A binder at this site had to cover helices and loops where acidic, basic and nonpolar side chains lie close together, shielding oily surface without stranding charges away from water. The target was an HTH marR-type domain-containing protein from Desulfovibrio desulfuricans, possibly just one domain of it.

Target sequence: MSTSRKYADGEALHTLFRQVFALQSALAVTMDEVHEKAGLGTPQVKVMDLLQRHGTATVPEIAGGLSVSRQFVQTVCNGLEAKGLIAFSDNPRHVRSRLASLTASGQKVFASFRQAEAAFIESKLQHFDSVEVAEATALLCNLCSCMECLRRKKSSR

The starting design was a 64-residue minibinder with two helices joined by a loop: NEELEIAQREYQYLSRQANQVFWALMRRSDDDDDDDEFKRLIKEYEYFEEMKEIILRLIRKLEQ

The predicted pose of the binder on its target:
Amino acid sequence: MSTSRKYADGEALHTLFRQVFALQSALAVTMDEVHEKAGLGTPQVKVMDLLQRHGTATVPEIAGGLSVSRQFVQTVCNGLEAKGLIAFSDNPRHVRSRLASLTASGQKVFASFRQAEAAFIESKLQHFDSVEVAEATALLCNLCSCMECLRRKKSSR
Amino acid sequence: NEELEIAQREYQYLSRQANQVFWALMRRSDDDDDDDEFKRLIKEYEYFEEMKEIILRLIRKLEQ
């Protein structure tokens, strides 16, 4: 069985990665504006998103997932807890590592925020072809998986 | 109304300041040290977030 398509060479992939980095920089500015309008700061959204995806996490796990210090994560979590958006519970596996999770109010606020974020993005970025977006999304997901695999192999040396 | 617009601009300013501090802390994420500059950045972030809360409450009252 042979493939019907040429594989991208290293220069083509490197050019793509440069565009991903440039896009990430541009999105950082845009996302700050969206978060500002909704009344949630960027670090708060990142913590809530992680908890939505994982259900529960300890502060060290959140810090590792976001690549920021444990002290900063604790500061962000304290603010979210004071707003009633997250709660801490006992961790049956480790008595000193409490588990953070979204409260019912936090889940509702985050869902409403995601809907508002999508509407804001749509209002600013119109007329993108849906098939092209889906194909690019699949390609980027594939690349992320490959990079994770390479990271694990490097760690096993 | 003018008061609401002023409050919204102050909220936006405070949000931008808090985000700038967040990105500065993000740059230091693989060096989790306890130095005085790191502690000052944490306190600065906390200050801006507290001020954002105050202004947000004002905005919500003014929108009623």

All structures and effects of edits were inferred from computer predictions, not measured. Edited residues are always the binder's, and target residues are identified as such.

## Variant 1

The first helix received Gln17 to Arg, Trp23 to Arg and Met26 to Gln. The starting design had no reliable placement from which to read contacts. The variant outperformed it in silico and became the running best. Arg23 formed a salt bridge with target Asp32, Gln26 rested on target Val68, and Arg17 found no consistent partner. The new contacts may have helped settle the binder, though no edit was isolated.

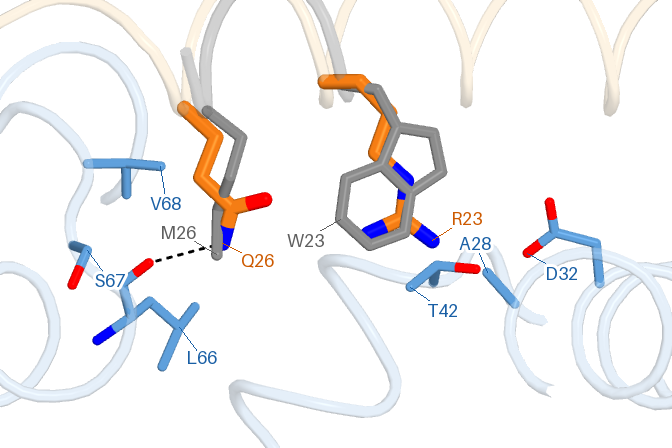
Trp23 to Arg and Met26 to Gln near target Asp32 and Val68, with old side chains gray, new ones orange and target residues blue. Dashes in these pictures mark polar contacts in a single prediction; the description keeps to bonds found in a majority of the models.

## Variant 2

Leu25 to Ala shortened a first-helix side chain lying against target Phe72. Predicted binding was weaker, and the model could no longer place the binder reliably. Alanine was probably too short to cover the aromatic ring.

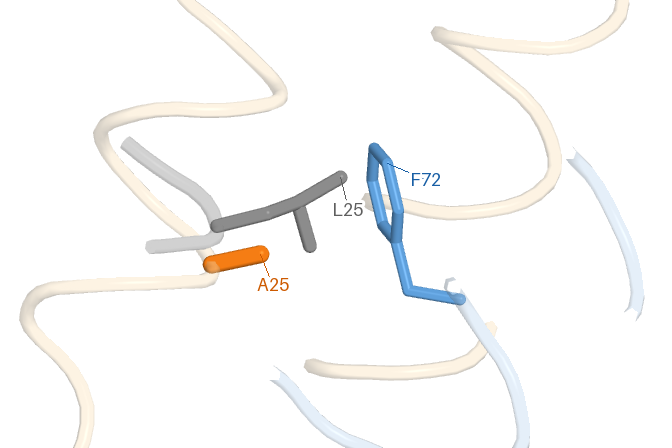
Leu25 to Ala beside target Phe72.

## Variant 3

Ser15 to Asp put a charge where the first helix touched target Glu36. This variant ranked far higher and became the running best. Asp15 sat near target Asp32, a like charge, which hardly explains the gain. Elsewhere, binder Phe22 gained contact with target Val68, while binder Tyr11 left target Gly39 and the Arg23 salt bridge disappeared. The benefit may have come from a shift in how the helix sat.

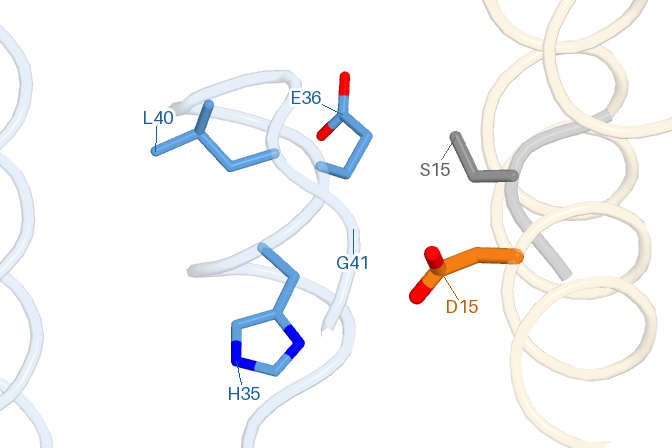
Ser15 to Asp with target His35, Glu36, Leu40 and Gly41.

## Variant 4

Tyr11 to Glu replaced a first-helix ring resting on target Glu36. The edit was predicted to diminish binding sharply, and no dependable binding arrangement remained. Losing the ring's broad surface and placing an acid beside another acid could both have contributed.

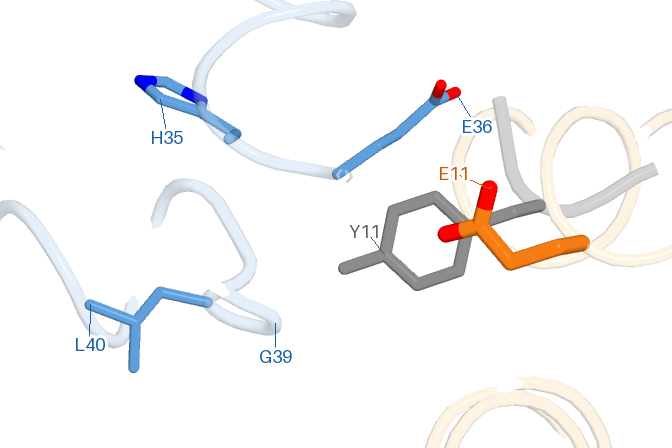
Tyr11 to Glu near target His35, Glu36 and Gly39.

## Variant 5

Gln26 to Arg came with Tyr45 to Trp and Glu46 to Leu in the second helix. Gln26 had touched target Val68 and hydrogen-bonded to the target's Leu66 backbone. Tyr45 had covered target Pro43, Phe72, Thr75 and Val76, and Glu46 had also touched that threonine. The variant underperformed badly in silico, with its placement uncertain. Tryptophan may have crowded the patch, but any of the edits could have been responsible.

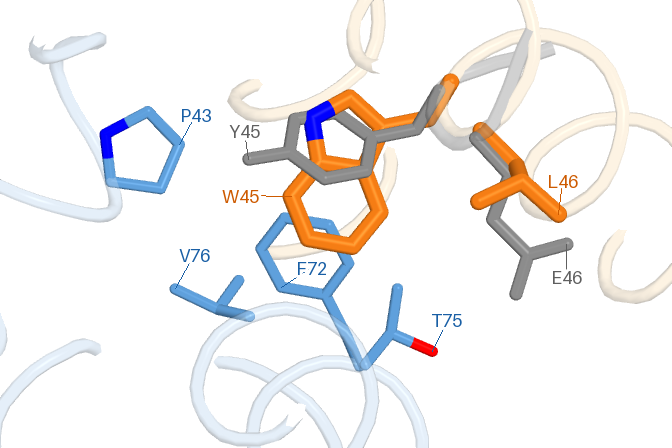
Tyr45 to Trp and Glu46 to Leu, overlaid on the earlier pose, with target Pro43, Phe72, Thr75 and Val76.

## Variant 6

Tyr11 to Met and Tyr45 to Ile removed rings from target Glu36 and the Phe72 patch, respectively. Arg60 to Lys changed a second-helix residue hydrogen-bonded to the target's Lys37 backbone. Predicted binding was much weaker, and the docking became unreliable. Nonpolar character alone may not have replaced the tyrosines' flat surfaces.

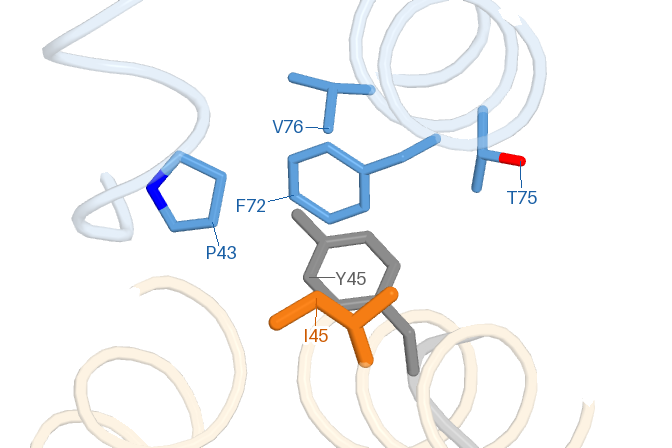
Tyr45 to Ile among target Pro43, Phe72, Thr75 and Val76.

## Variant 7

Gln8 to Arg altered a first-helix contact with target Glu36, alongside Tyr45 to Ile at the Phe72 patch. The pair ranked far lower and lacked a trustworthy pose. Suspicion fell on the recurring isoleucine, although arginine's effect could not be separated.

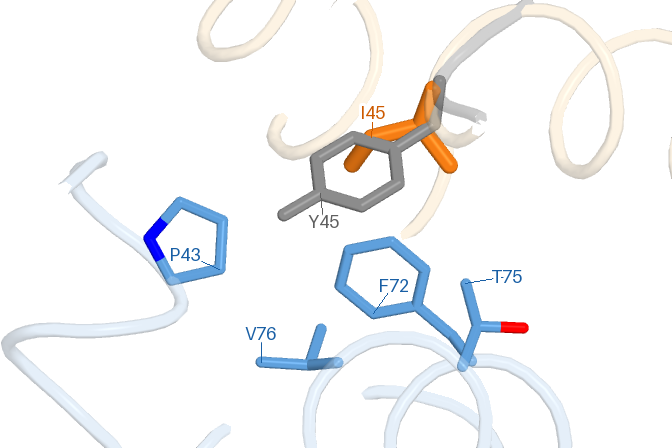
Tyr45 to Ile, overlaid on the earlier pose, near target Phe72 and Val76.

## Variant 8

Gln26 to Phe, Phe38 to Met and Tyr45 to Trp changed contacts with, respectively, target Leu66 and Val68, target Ser69 and Gln71, and the Phe72 patch. Together they were predicted to diminish binding greatly, leaving the binder's position unresolved. Phenylalanine could not supply Gln26's side-chain hydrogen bond, and tryptophan's bulk was again a possible cause.

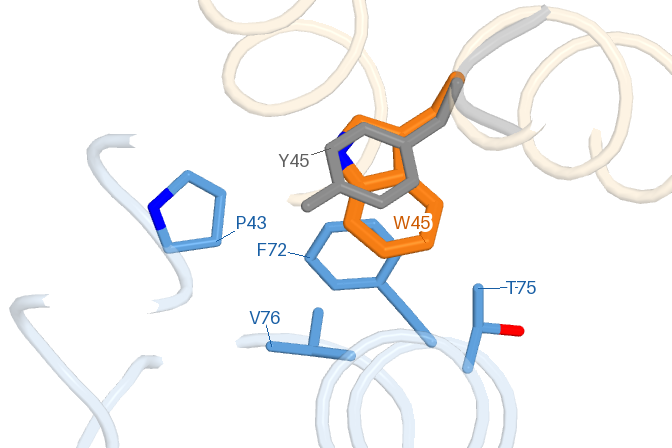
Tyr45 to Trp, overlaid on the earlier pose, near target Pro43 and Phe72.

## Variant 9

The edits were Gln12 to Asp, Phe22 to Met and Glu53 to Ser. Gln12 had touched target Asp32, and Glu53 had formed a salt bridge from the second helix to target Lys83. Phe22, in the first helix, had nestled among target Thr42, Pro43, Lys46, Val68 and Phe72. Predicted binding was far weaker, with no credible placement. Charge repulsion, altered packing and the missing bridge were all plausible reasons.

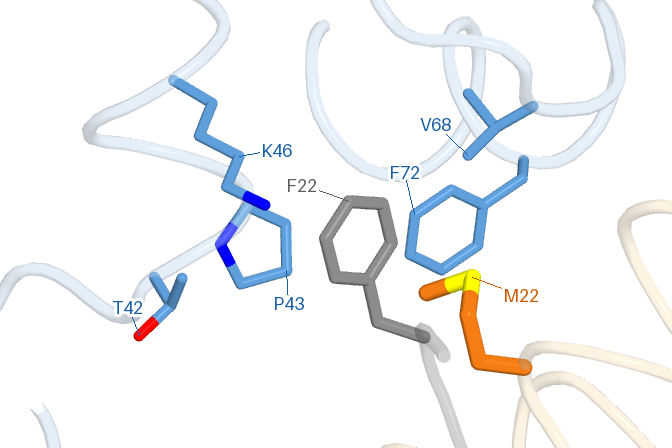
Phe22 to Met among target Thr42, Pro43, Lys46, Val68 and Phe72.

## Variant 10

Gln12 to Lys placed a positive charge at a contact with target Asp32. It ranked lower than the running best. Lysine still touched the aspartate but formed no salt bridge, suggesting that a nearby opposite charge was not enough.

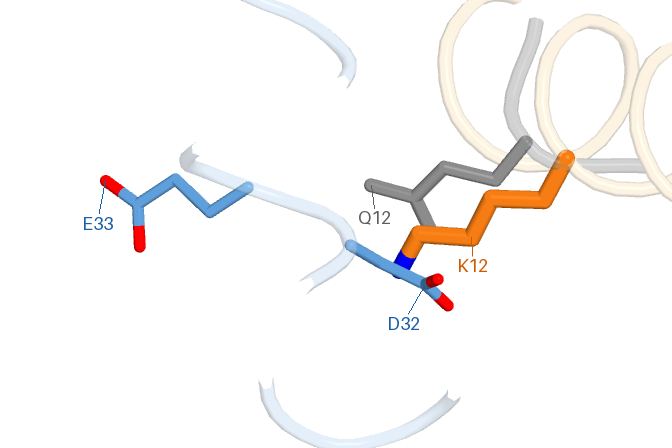
Gln12 to Lys beside target Asp32 and Glu33.

## Variant 11

Phe22 to Tyr added a hydroxyl to the ring between target Pro43 and Val68. In the second helix, Glu46 to Gly and Ile59 to Arg changed contacts with target Thr75 and Glu36, respectively. The combination underperformed heavily in silico and could not be docked with confidence. The hydroxyl may have fitted poorly, or glycine may have loosened the helix.

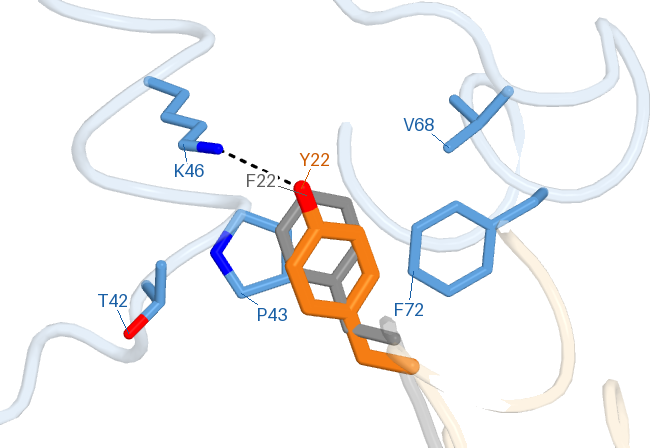
Phe22 to Tyr near target Pro43, Val68 and Phe72.

## Variant 12

Leu25 to Phe and Tyr45 to Phe altered two neighbors of target Phe72, while Glu53 to Gly removed the partner of target Lys83. The variant ranked much lower, its pose in doubt. Crowding at position 25 or a weakened second helix could explain this, so the value of Tyr45's hydroxyl remained unknown.

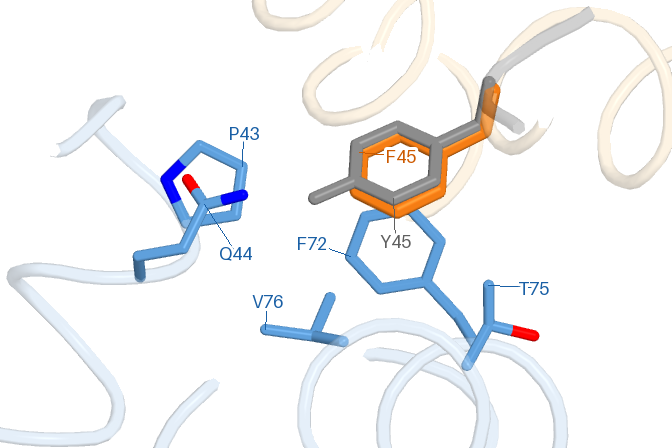
Tyr45 to Phe near target Pro43, Phe72 and Val76.

## Variant 13

Phe22 to Leu changed the ring beside target Pro43 and Phe72. Glu63 to Ile removed a second-helix acid that lay near target Glu36 and paired with target Lys37. Predicted binding was far weaker, and no reliable complex emerged. Either the ring's shape or the charge pair may have mattered.

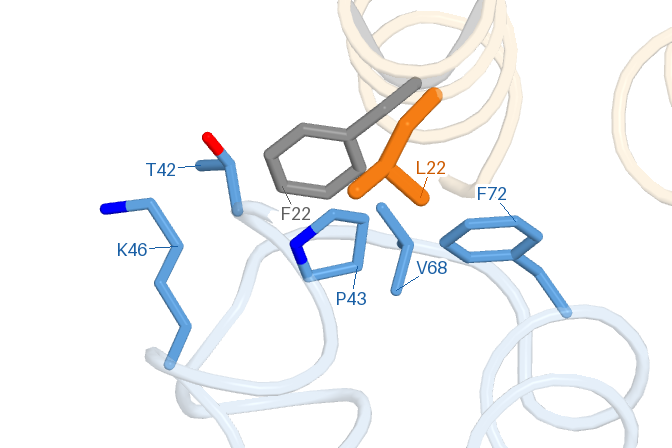
Phe22 to Leu, overlaid on the earlier pose, near target Pro43, Val68 and Phe72.

## Variant 14

Ser29 to Gly changed a loop residue with no lasting target contact, and Glu53 to Asp shortened the partner of target Lys83. The pair was predicted to boost binding and became the running best. Asp53 kept the salt bridge, while Gly29 grazed target Ser67, Val68 and Ser69. Glycine's backbone freedom may have eased the loop's approach, though neither edit was tested alone.

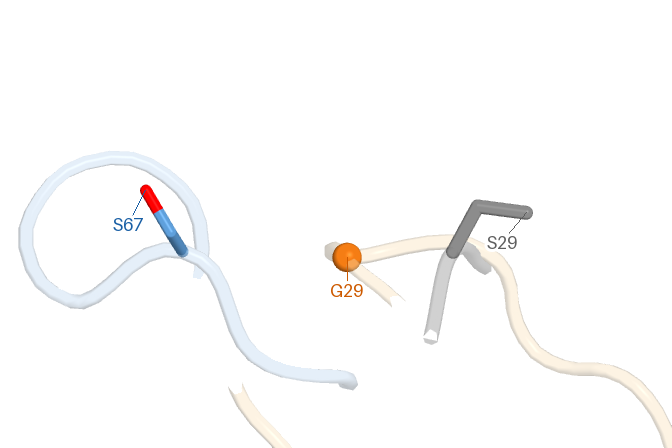
Ser29 to Gly beside target Ser67.

## Variant 15

Arg16 to Thr removed a first-helix salt bridge to target Asp32, and Tyr45 to Arg put a charge on the Phe72 patch. The variant ranked far lower, without a convincing placement. Both edits were plausible causes, particularly since burying arginine against nonpolar surface is costly.

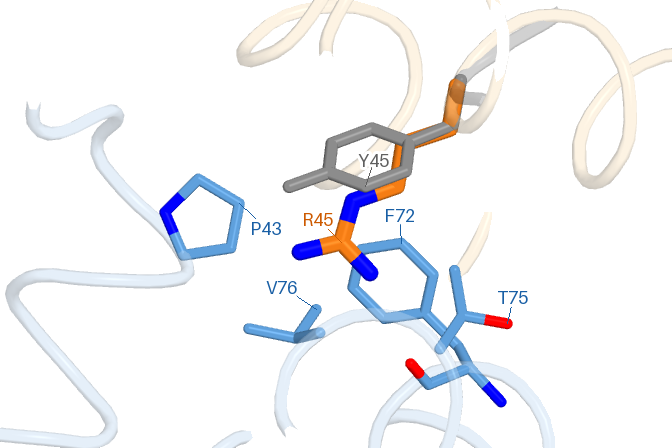
Tyr45 to Arg, overlaid on the earlier pose, near target Phe72 and Val76.

## Variant 16

The loop received Asp30 to Thr and Asp32 to Tyr. Asp30 had touched target Val68, while binder Asp32 had held target Arg70 through a salt bridge and a backbone hydrogen bond. Predicted binding was essentially unchanged, so the running best stayed. Thr30 reached target Ser67 as well as Val68, but Tyr32 had no stable partner. A gain and a loss may have cancelled.

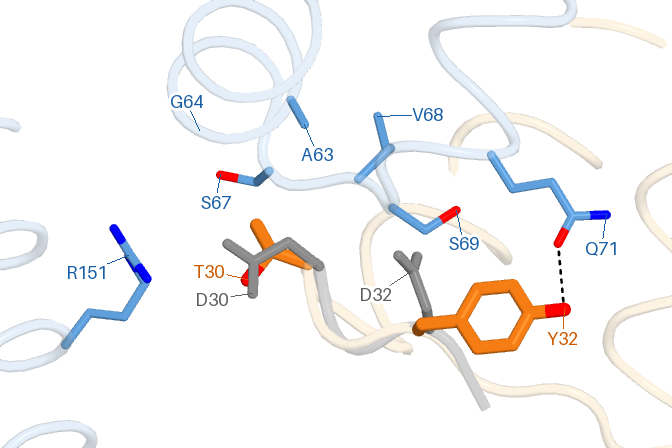
Asp30 to Thr and Asp32 to Tyr near target Ser67, Val68 and Ser69.

## Variant 17

Phe22 to Ala removed the ring between target Pro43 and Val68. Asp31 to Glu in the loop and Lys52 to Gly in the second helix changed faint contacts with target Ser69 and Gly41, respectively. The variant underperformed in silico but kept a pose. Ala22 reached only target Pro43 and Phe72, Glu31 still brushed target Ser69, and Gly52 lost contact. Lost packing probably contributed, perhaps softened by a new hydrogen bond from binder Gln12 to target Glu36.

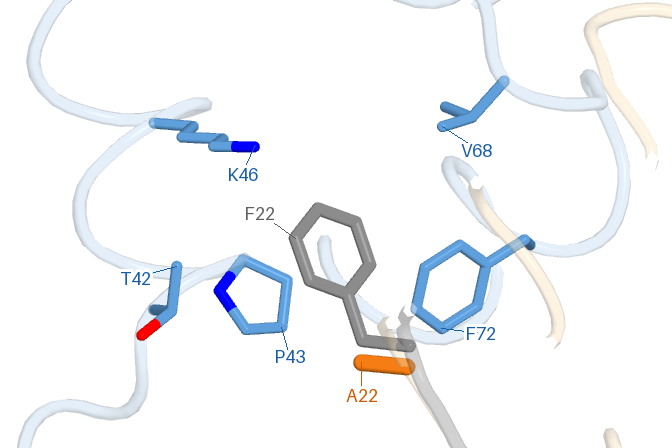
Phe22 to Ala among target Thr42, Pro43, Lys46, Val68 and Phe72.

## Variant 18

Asp30 to Leu changed the loop's contact with target Val68. In the second helix, Phe38 to Ile replaced a ring on target Ser69 and Gln71, and Ile55 to Leu changed a residue without a regular target partner. Predicted binding was stronger, making this the running best.

Leu30 spread over target Ala63, Ser67 and Val68, a surface that plausibly suited leucine better than an acid. Ile38 kept only target Ser69, and Leu55 remained unengaged. Binder Asp33 gained a salt bridge to target Arg70, binder Ile42 reached target Gln71, and binder Glu46 hydrogen-bonded to target Thr75, while the Asp53 bridge vanished. No single edit could be credited.

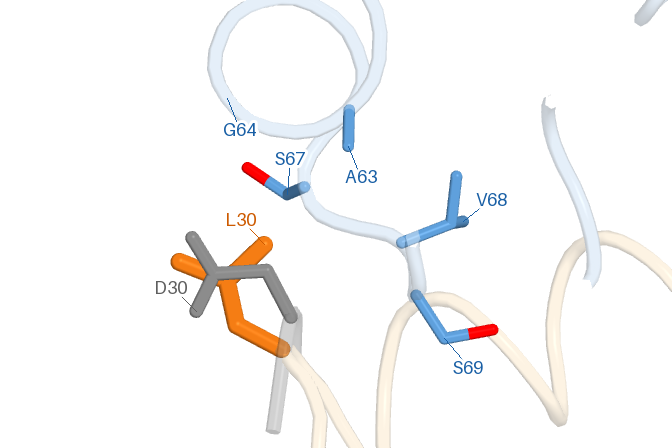
Asp30 to Leu near target Ala63, Ser67 and Val68.

## Variant 19

Arg23 to Trp restored the starting residue at a position then lacking steady target contact. Ile42 to Gln changed a second-helix residue lying on target Gln71, Phe72 and Thr75. The variant ranked lower. Trp23 skimmed target Gln24, while Gln42 hydrogen-bonded to target Ser69 and Gln71 and still touched target Phe72, but left Thr75. The new bonds may not have repaid the lost nonpolar packing, though tryptophan could share the blame.

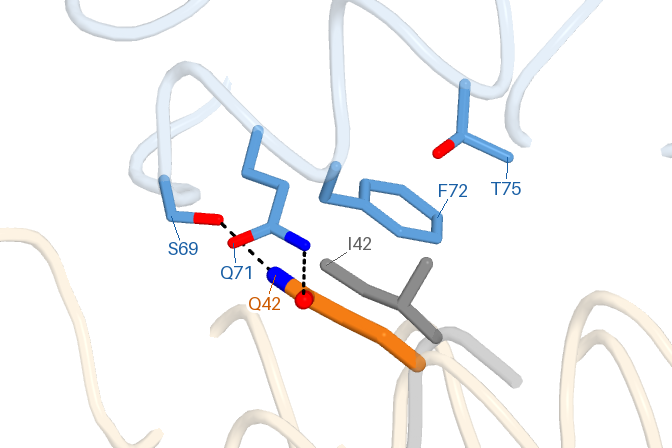
Ile42 to Gln among target Ser69, Gln71, Phe72 and Thr75.

## What the predictions favor

Variant 18 was the overall best, with a confidently modelled interface and far stronger predicted binding than the start. It carried the edits of variants 1, 3, 14 and 18.

Final sequence: NEELEIAQREYQYLDRRANQVFRALQRRGLDDDDDDEIKRLIKEYEYFEEMKDILLRLIRKLEQ

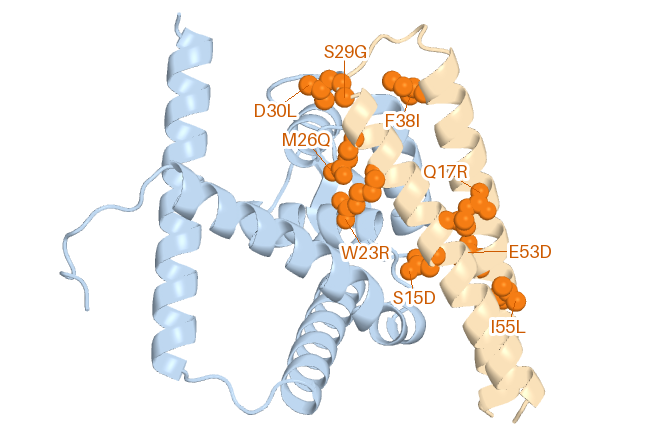
The final complex, with the target pale blue, the binder pale orange and side chains differing from the start as orange spheres.

The predictions favored nonpolar coverage around target Pro43, Val68 and Phe72, supplied by aromatic Phe22 and Tyr45 and aliphatic Leu25, Leu30 and Ile42 on the binder. Every variant that replaced either ring ranked lower, although always with other edits present.

Polar binder residues surrounded this core: Arg16 paired with target Asp32, Asp31 and Asp33 with target Arg70, and Asn19, Gln26, Glu46 and Arg60 supplied hydrogen bonds. Single edits supported Tyr11, Gln12, Leu25 and especially Asp15, despite its acidic target neighbor.

The predictions argued against shrinking binder Leu25, making position 11 acidic, putting lysine at position 12, or disturbing the central rings. They favored preserving that packed core and exploring the loop beside it, with charges judged in their modelled setting rather than by sign alone.